Side-chain substitutions in a nanobody designed against the molybdopterin synthase sulfur carrier subunit

The target was the molybdopterin synthase sulfur carrier subunit, with the sequence: MPPSPETASTAHAESLPETSSESPPETLSVTLRYFAAAAEAAGHPEERLDLPAGTTLAGLREQLAGRDLEMARVIPICSFLVNSVSTPADSLTPLAHGDAVDVLPPFAGG

The starting nanobody, numbered sequentially and not by an antibody scheme, was: EVQLVESGGGVVQPGGSLRLSCAASGFTIGDLTLYWYRQAAGIERELIAAISDVGSTDYVDSVKGRFTISRDNSENTMYLQMNSLRAEDTGLYYCARLRRGGVSEDVEDAFIWGQGTLVTVSS

Computed backbone of the complex, before any changes:
Amino acid sequence: MPPSPETASTAHAESLPETSSESPPETLSVTLRYFAAAAEAAGHPEERLDLPAGTTLAGLREQLAGRDLEMARVIPICSFLVNSVSTPADSLTPLAHGDAVDVLPPFAGG
Amino acid sequence: EVQLVESGGGVVQPGGSLRLSCAASGFTIGDLTLYWYRQAAGIERELIAAISDVGSTDYVDSVKGRFTISRDNSENTMYLQMNSLRAEDTGLYYCARLRRGGVSEDVEDAFIWGQGTLVTVSS
Repeated sequence: MPPSPETASTAHAESLPETSSESPPETLSVTLRYFAAAAEAAGHPEERLDLPAGTTLAGLREQLAGRDLEMARVIPICSFLVNSVSTPADSLTPLAHGDAVDVLPPFAGG
Repeated sequence: EVQLVESGGGVVQPGGSLRLSCAASGFTIGDLTLYWYRQAAGIERELIAAISDVGSTDYVDSVKGRFTISRDNSENTMYLQMNSLRAEDTGLYYCARLRRGGVSEDVEDAFIWGQGTLVTVSS
């Protein structure tokens, strides 16, 4: 049995790989929760994501849609809640450390 | 104002190559993911490739290994190199970016599209 980091607490990862020669820049961590088709596209129902300070919901949406083609099919038509508050997908208000972001595809129909 | 213009389509024999361009104006592409879709007659538009703001790419299986998406941020242009073309690649090719604002349940309304460039693969 290999020494497995699979139970490693990636949910508690606090540092990002850095290419800068300076101390870690301001970063924030958000929790994404994906529902229905968004969870299928993401491949998991939730994840913790570290982002540069100043990242907005609009920027997060661009990043998620750009991950792969499964996400590109779903994310563009999703609604978002930030801390349980419906938030426009193009919001330019910066996210805060510890924010919970829910990703909700439209009601089924197709 | 905000515009995407595709070019480079044409008639080509099976096994041939084409290079499509998507020139952007009214915005810069540097921090955006860009997409290629295609539409064959009688079929809804199909997402075939995407390139992220940092250059990461993804493709549907039917074009993987034959098509290469790329971007040149200094020219504000995205490209699609299409090799080993097949008859089933015939169609109208669109580039796209995410539309800002609003919530849409329709993929065609969720993006800003170019006018398309026609690719015909026939002997």

Binding was never measured, and all structures and outcomes described here are computed predictions.

The first design, carrying D106F in CDR3, behaved in the prediction as an improved binder. Both the aspartate and the phenylalanine only grazed I77 in a target loop, although the backbone of binder G102 gained a hydrogen bond to target D90. A nonpolar ring may have suited the neighbourhood of an isoleucine better than a carboxylate, but so slight a contact explained little. This variant became the working design.

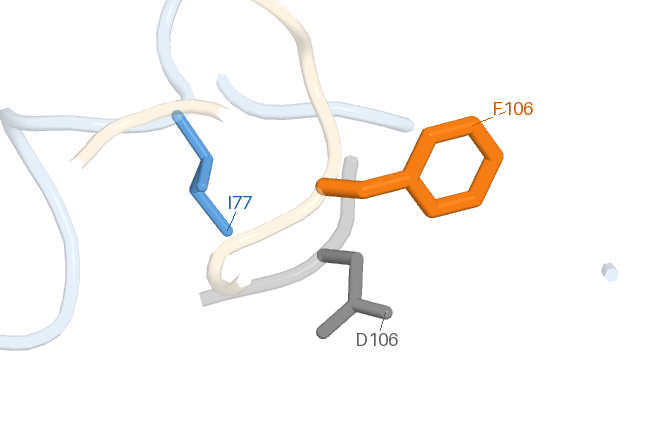
The D106F substitution beside target I77, with the old side chain in gray, the new one in orange and the target in blue. Dashes in these pictures mark polar contacts in a single prediction; the text follows the consensus of the predictions, so the two can differ.

D31H, in CDR1, was expected to leave affinity for the target about the same. Aspartate and histidine alike lay at the very edge of contact with target E62, perhaps too far away for the removal of a like charge to matter. The working design kept D31.

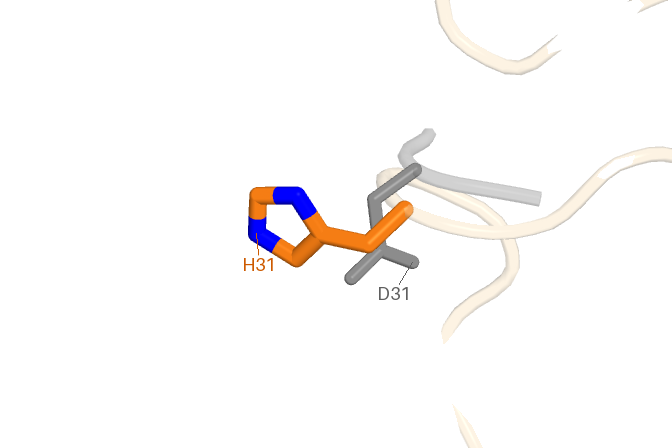
The D31H substitution, with no target residue near enough to be drawn.

In terms of predicted binding, V103G and F106D together left the nanobody on par with the working design. In CDR3, V103 had rested against target A89, which glycine scarcely reached. The restored aspartate remained marginal to target I77, and the bond from binder G102 to target D90 disappeared. The glycine may have offset the reversal of D106F, but the contacts did not show how. Neither substitution was retained.

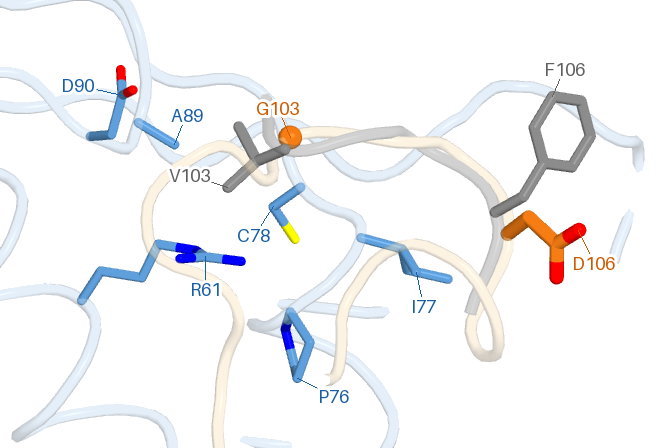
The V103G and F106D substitutions with target R61, P76, I77, C78, A89 and D90.

D58L, in CDR2, was flagged for a possible loss of affinity. The aspartate had lain against target L69 and hydrogen-bonded to its backbone. Leucine spread across target G66, R67, D68 and L69 but could not supply that bond. Binder T33 gained a hydrogen bond to the backbone of target E62 while parting from G66, and binder Y35 lost its hold on target A65 and A72. Broader packing apparently did not compensate for these losses, and D58 was kept.

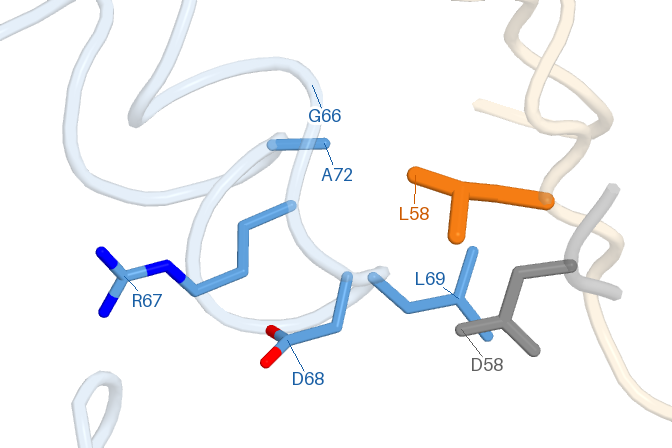
The D58L substitution with target G66, R67, D68, L69 and A72.

The design combining D58K and R99E behaved as a severely compromised binder in the prediction. Previously, binder D58 had bonded to the backbone of target L69, and the backbone of R99 in CDR3 to target R61. The variant could not be placed reliably on the target, so its contacts were unknown. Either charge reversal might have been responsible, and both were discarded.

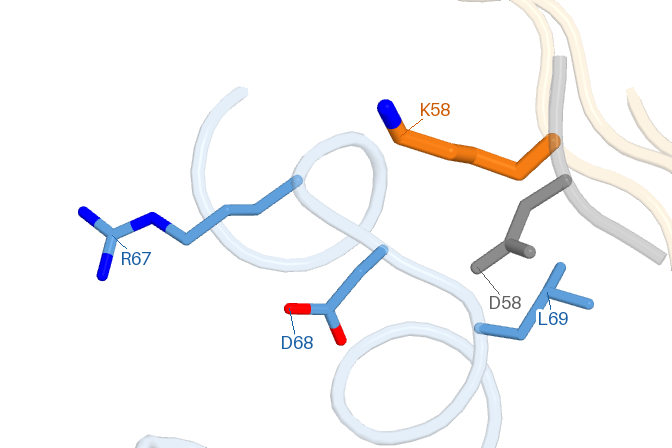
The D58K substitution with target R67, D68 and L69.

Y35G, in CDR1, was expected to lower affinity sharply. The tyrosine had hydrogen-bonded to the backbone of target A65 and packed against A72, both helical residues, whereas the glycine variant yielded no dependable binding arrangement. Alanines leave room for a large ring to approach a helix, and removing that ring and its hydroxyl probably removed an anchor. Y35 was retained.

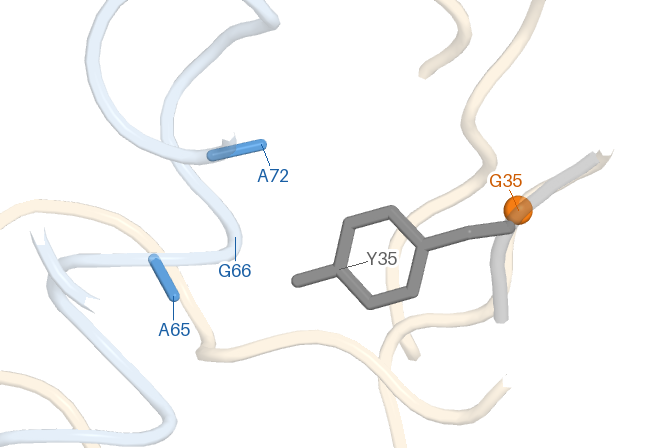
The Y35G variant laid onto the earlier design's pose, with target A65, G66 and A72.

For binding to the target, L32Y with R100E presumably made the nanobody neither better nor worse than the working design. Position 32 in CDR1 only brushed target E62 with either side chain. In CDR3, R100 had faint contacts with target D90 and L92, and E100 had similarly faint ones with target R61, A89 and D90. Binder G102 again lost its bond to target D90. Such peripheral positions seemed able to absorb sizeable changes, and the pair was not adopted.

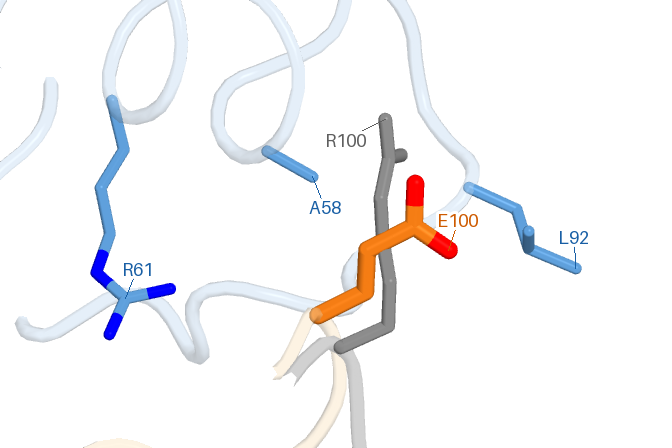
The R100E substitution with target A58, R61 and L92.

L98P, in CDR3, raised the prospect of a large loss in predicted affinity. The leucine had packed against both E62 in a target helix and P76 in a target loop, and with proline the modelled complex became uncertain. Proline has a shorter reach and restricts the backbone, so it may have both removed packing and distorted CDR3. The leucine stayed.

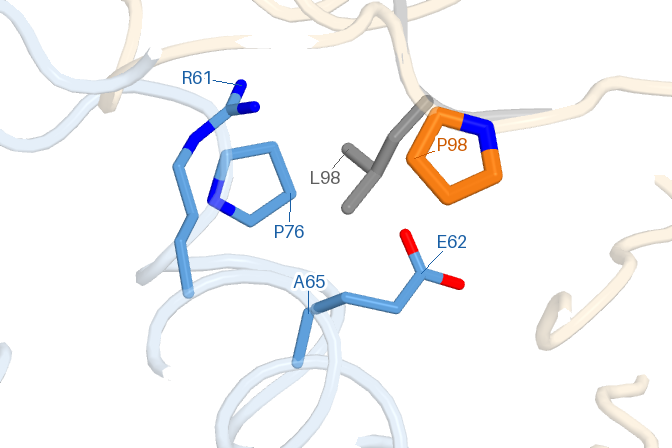
The L98P variant laid onto the earlier design's pose, with target R61, E62, A65 and P76.

Variant Y35K was modelled as a far poorer binder. No trustworthy orientation emerged to replace the one in which this CDR1 tyrosine engaged the backbone of target A65 and the surface of A72. Lysine is long and can donate hydrogen bonds, yet like glycine it fared badly, suggesting that the site favored a rigid ring with a precisely held hydroxyl. The working design was unchanged.

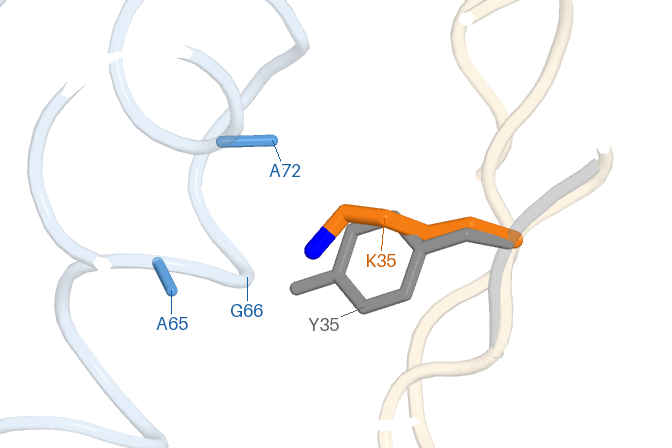
The Y35K variant laid onto the earlier design's pose, with target A65, G66 and A72.

F111W, in CDR3, was expected to lower affinity for the target. Tryptophan lay against target P76 just as phenylalanine had, while the bond between binder G102 and target D90 was lost. Other designs had shed that bond without penalty, so an awkward fit of the larger ring was a plausible cause, though the contacts did not demonstrate it. The substitution was rejected.

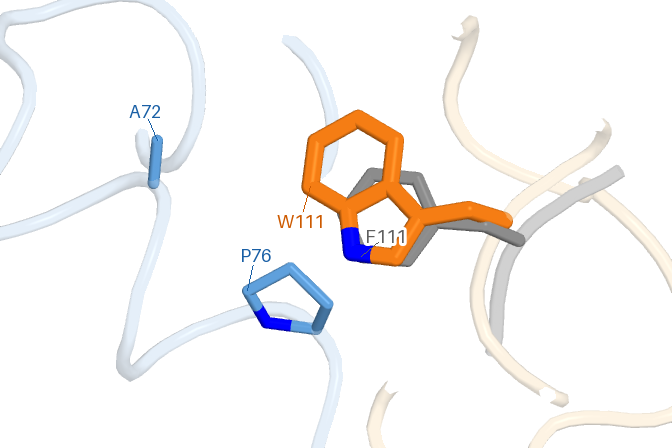
The F111W substitution with target A72 and P76.

In terms of predicted binding, S104Y made the nanobody superior to the working design. This CDR3 serine had skimmed target P76 and I77, and tyrosine extended that light contact to target P106. The backbone of binder R100 gained a hydrogen bond to target R61, while binder L47, L98 and G102 lost their interactions with target A72, E62 and D90, respectively. The benefit may therefore have come from a resettling of CDR3 more than from direct packing. S104Y was carried forward alongside D106F.

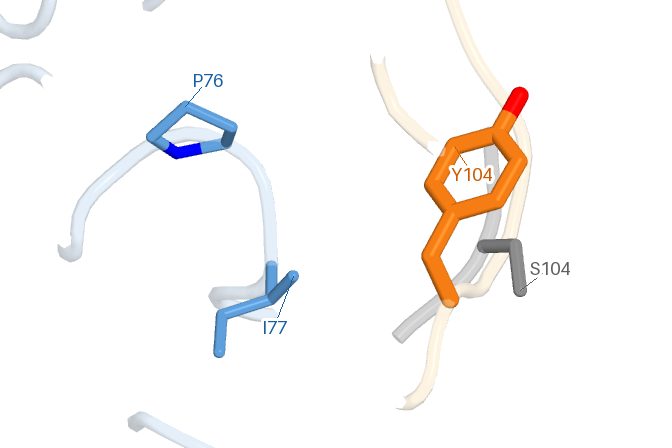
The S104Y substitution with target P76 and I77.

D53N with F111L was flagged for a possible gain in affinity. In CDR2, D53 had made no consistent contact, whereas asparagine hydrogen-bonded to the backbone of target G59 and Q63 and packed against E62 and Q63. An amide can donate hydrogen bonds to backbone carbonyls, which a carboxylate cannot, and it avoids repulsion from a nearby glutamate. Binder S52 and V54 also settled against target G66 and Q63, respectively, and binder T33 bonded to the backbone of target E62.

In CDR3, meanwhile, L111 gave up the phenylalanine's contact with target P76, and R100 lost its backbone bond to target R61. The contacts pointed toward N53 as the source of the gain, but neither substitution was tested alone. Both entered the working design.

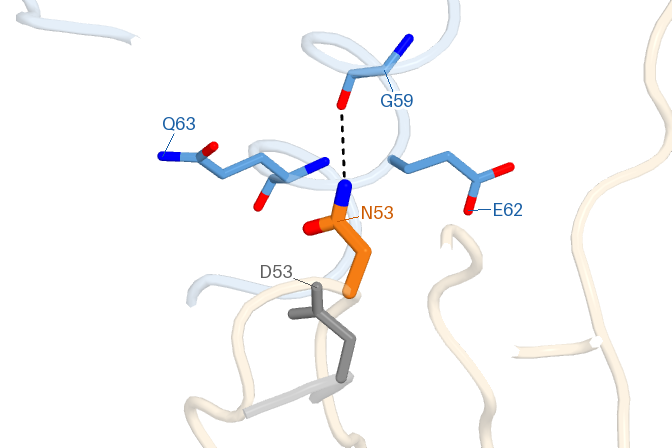
The D53N substitution with target G59, E62 and Q63.

Variant F106Y behaved computationally as a binder equivalent to the working design. Either ring at this CDR3 position made only glancing contact with target I77, and the added hydroxyl found no evident partner on the target. F106 remained.

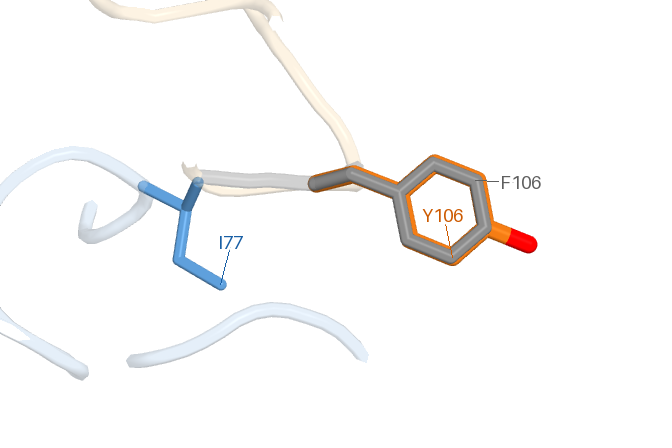
The F106Y substitution beside target I77.

L98P, introduced this time into the updated working design, was expected to reduce affinity greatly. The leucine had by now been nestled among target R61, E62, A65 and P76, while proline kept no stable contact. The disruption extended to CDR1 and CDR2, where T33 left target G66, Y35 lost its bond to target A65, and N53 stopped packing against target Q63. This suggested that L98 helped seat the wider interface, and it was again retained.

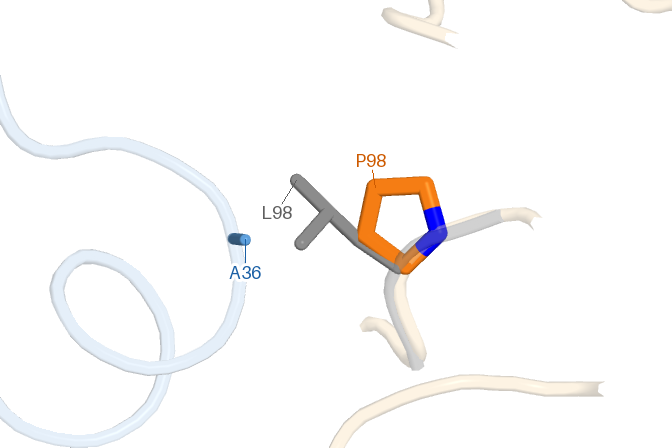
The L98P substitution with the old binder laid onto the new pose, showing target A36.

As to target binding, G101T presumably put the nanobody level with the working design. The CDR3 glycine had hardly reached target D90, whereas threonine packed against it. Extra contact with this loop residue appeared to be worth little, and the substitution was not taken up.

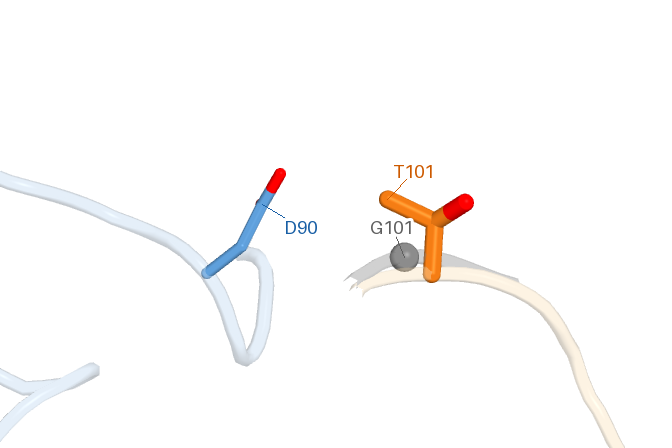
The G101T substitution beside target D90.

E105Y, in CDR3, was marked as possibly neutral for affinity. The glutamate had been at the margin of target I77, and tyrosine instead leaned on target P106, while binder V107 lost its packing against target I77. The gain and loss may have cancelled, and the working design kept E105.

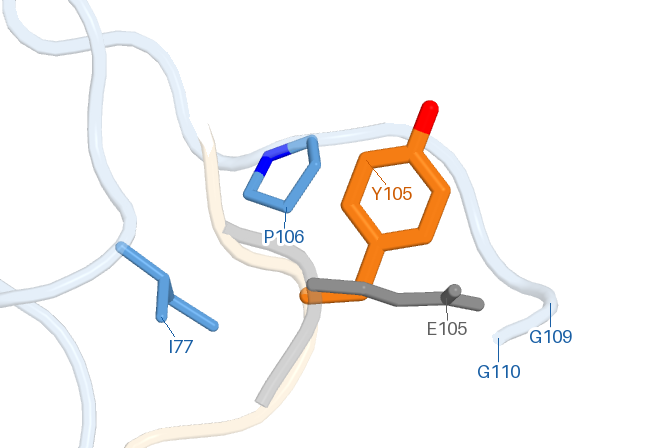
The E105Y substitution with target I77, P106, G109 and G110.

Variant D58Y behaved as a badly compromised binder in the prediction. Despite the like charge of target D68, this CDR2 aspartate had packed against D68 and L69 and bonded to the L69 backbone. Tyrosine covered target R67, D68 and L69 and bonded to the R67 backbone instead. Binder L111 gained contact with target P76, but binder N53 lost its bond to target G59 and its packing against E62 and Q63. The bulky ring probably displaced CDR2, and the substitution was discarded.

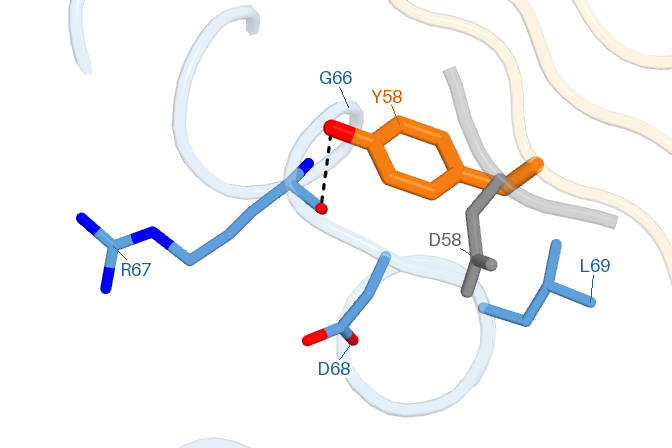
The D58Y substitution with target G66, R67, D68 and L69.

The best design overall carried D53N, S104Y, D106F and F111L. It was predicted to be far better than the starting nanobody, and its interface was modelled with confidence.

Its sequence was: EVQLVESGGGVVQPGGSLRLSCAASGFTIGDLTLYWYRQAAGIERELIAAISNVGSTDYVDSVKGRFTISRDNSENTMYLQMNSLRAEDTGLYYCARLRRGGVYEFVEDALIWGQGTLVTVSS

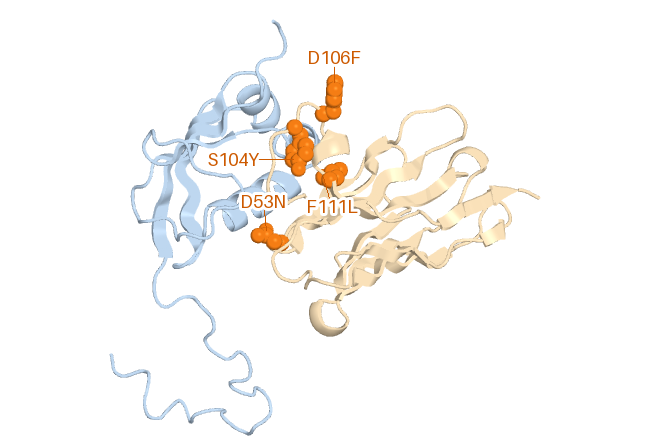
The whole final complex, with the target in pale blue, the binder in pale orange and the side chains that differ from the start as orange spheres.

Taken together, the predictions favored a binder that hydrogen-bonded to the backbone of the largely helical target stretch from G59 to L69 and offered nonpolar side chains to the loop around P76. On the binder, this meant tyrosine at 35 for target A65 and A72, a short hydrogen-bond acceptor, aspartate, at 58 for target L69, and leucine at 98 to bridge helix and loop. A neutral amide at 53 was also favored, at least in company with leucine at 111. Binder T33 and the backbone of R99 added hydrogen bonds, and V107 and A110 added packing, although none was varied alone.

The predictions also favored aromatic residues at binder positions 104 and 106, for reasons their light contacts left unclear, and tolerated the changes tried at 31, 32, 100, 101, 103 and 105. They disfavored glycine or lysine at 35, proline at 98, tryptophan at 111, and larger side chains at 58, even those that touched more of the target.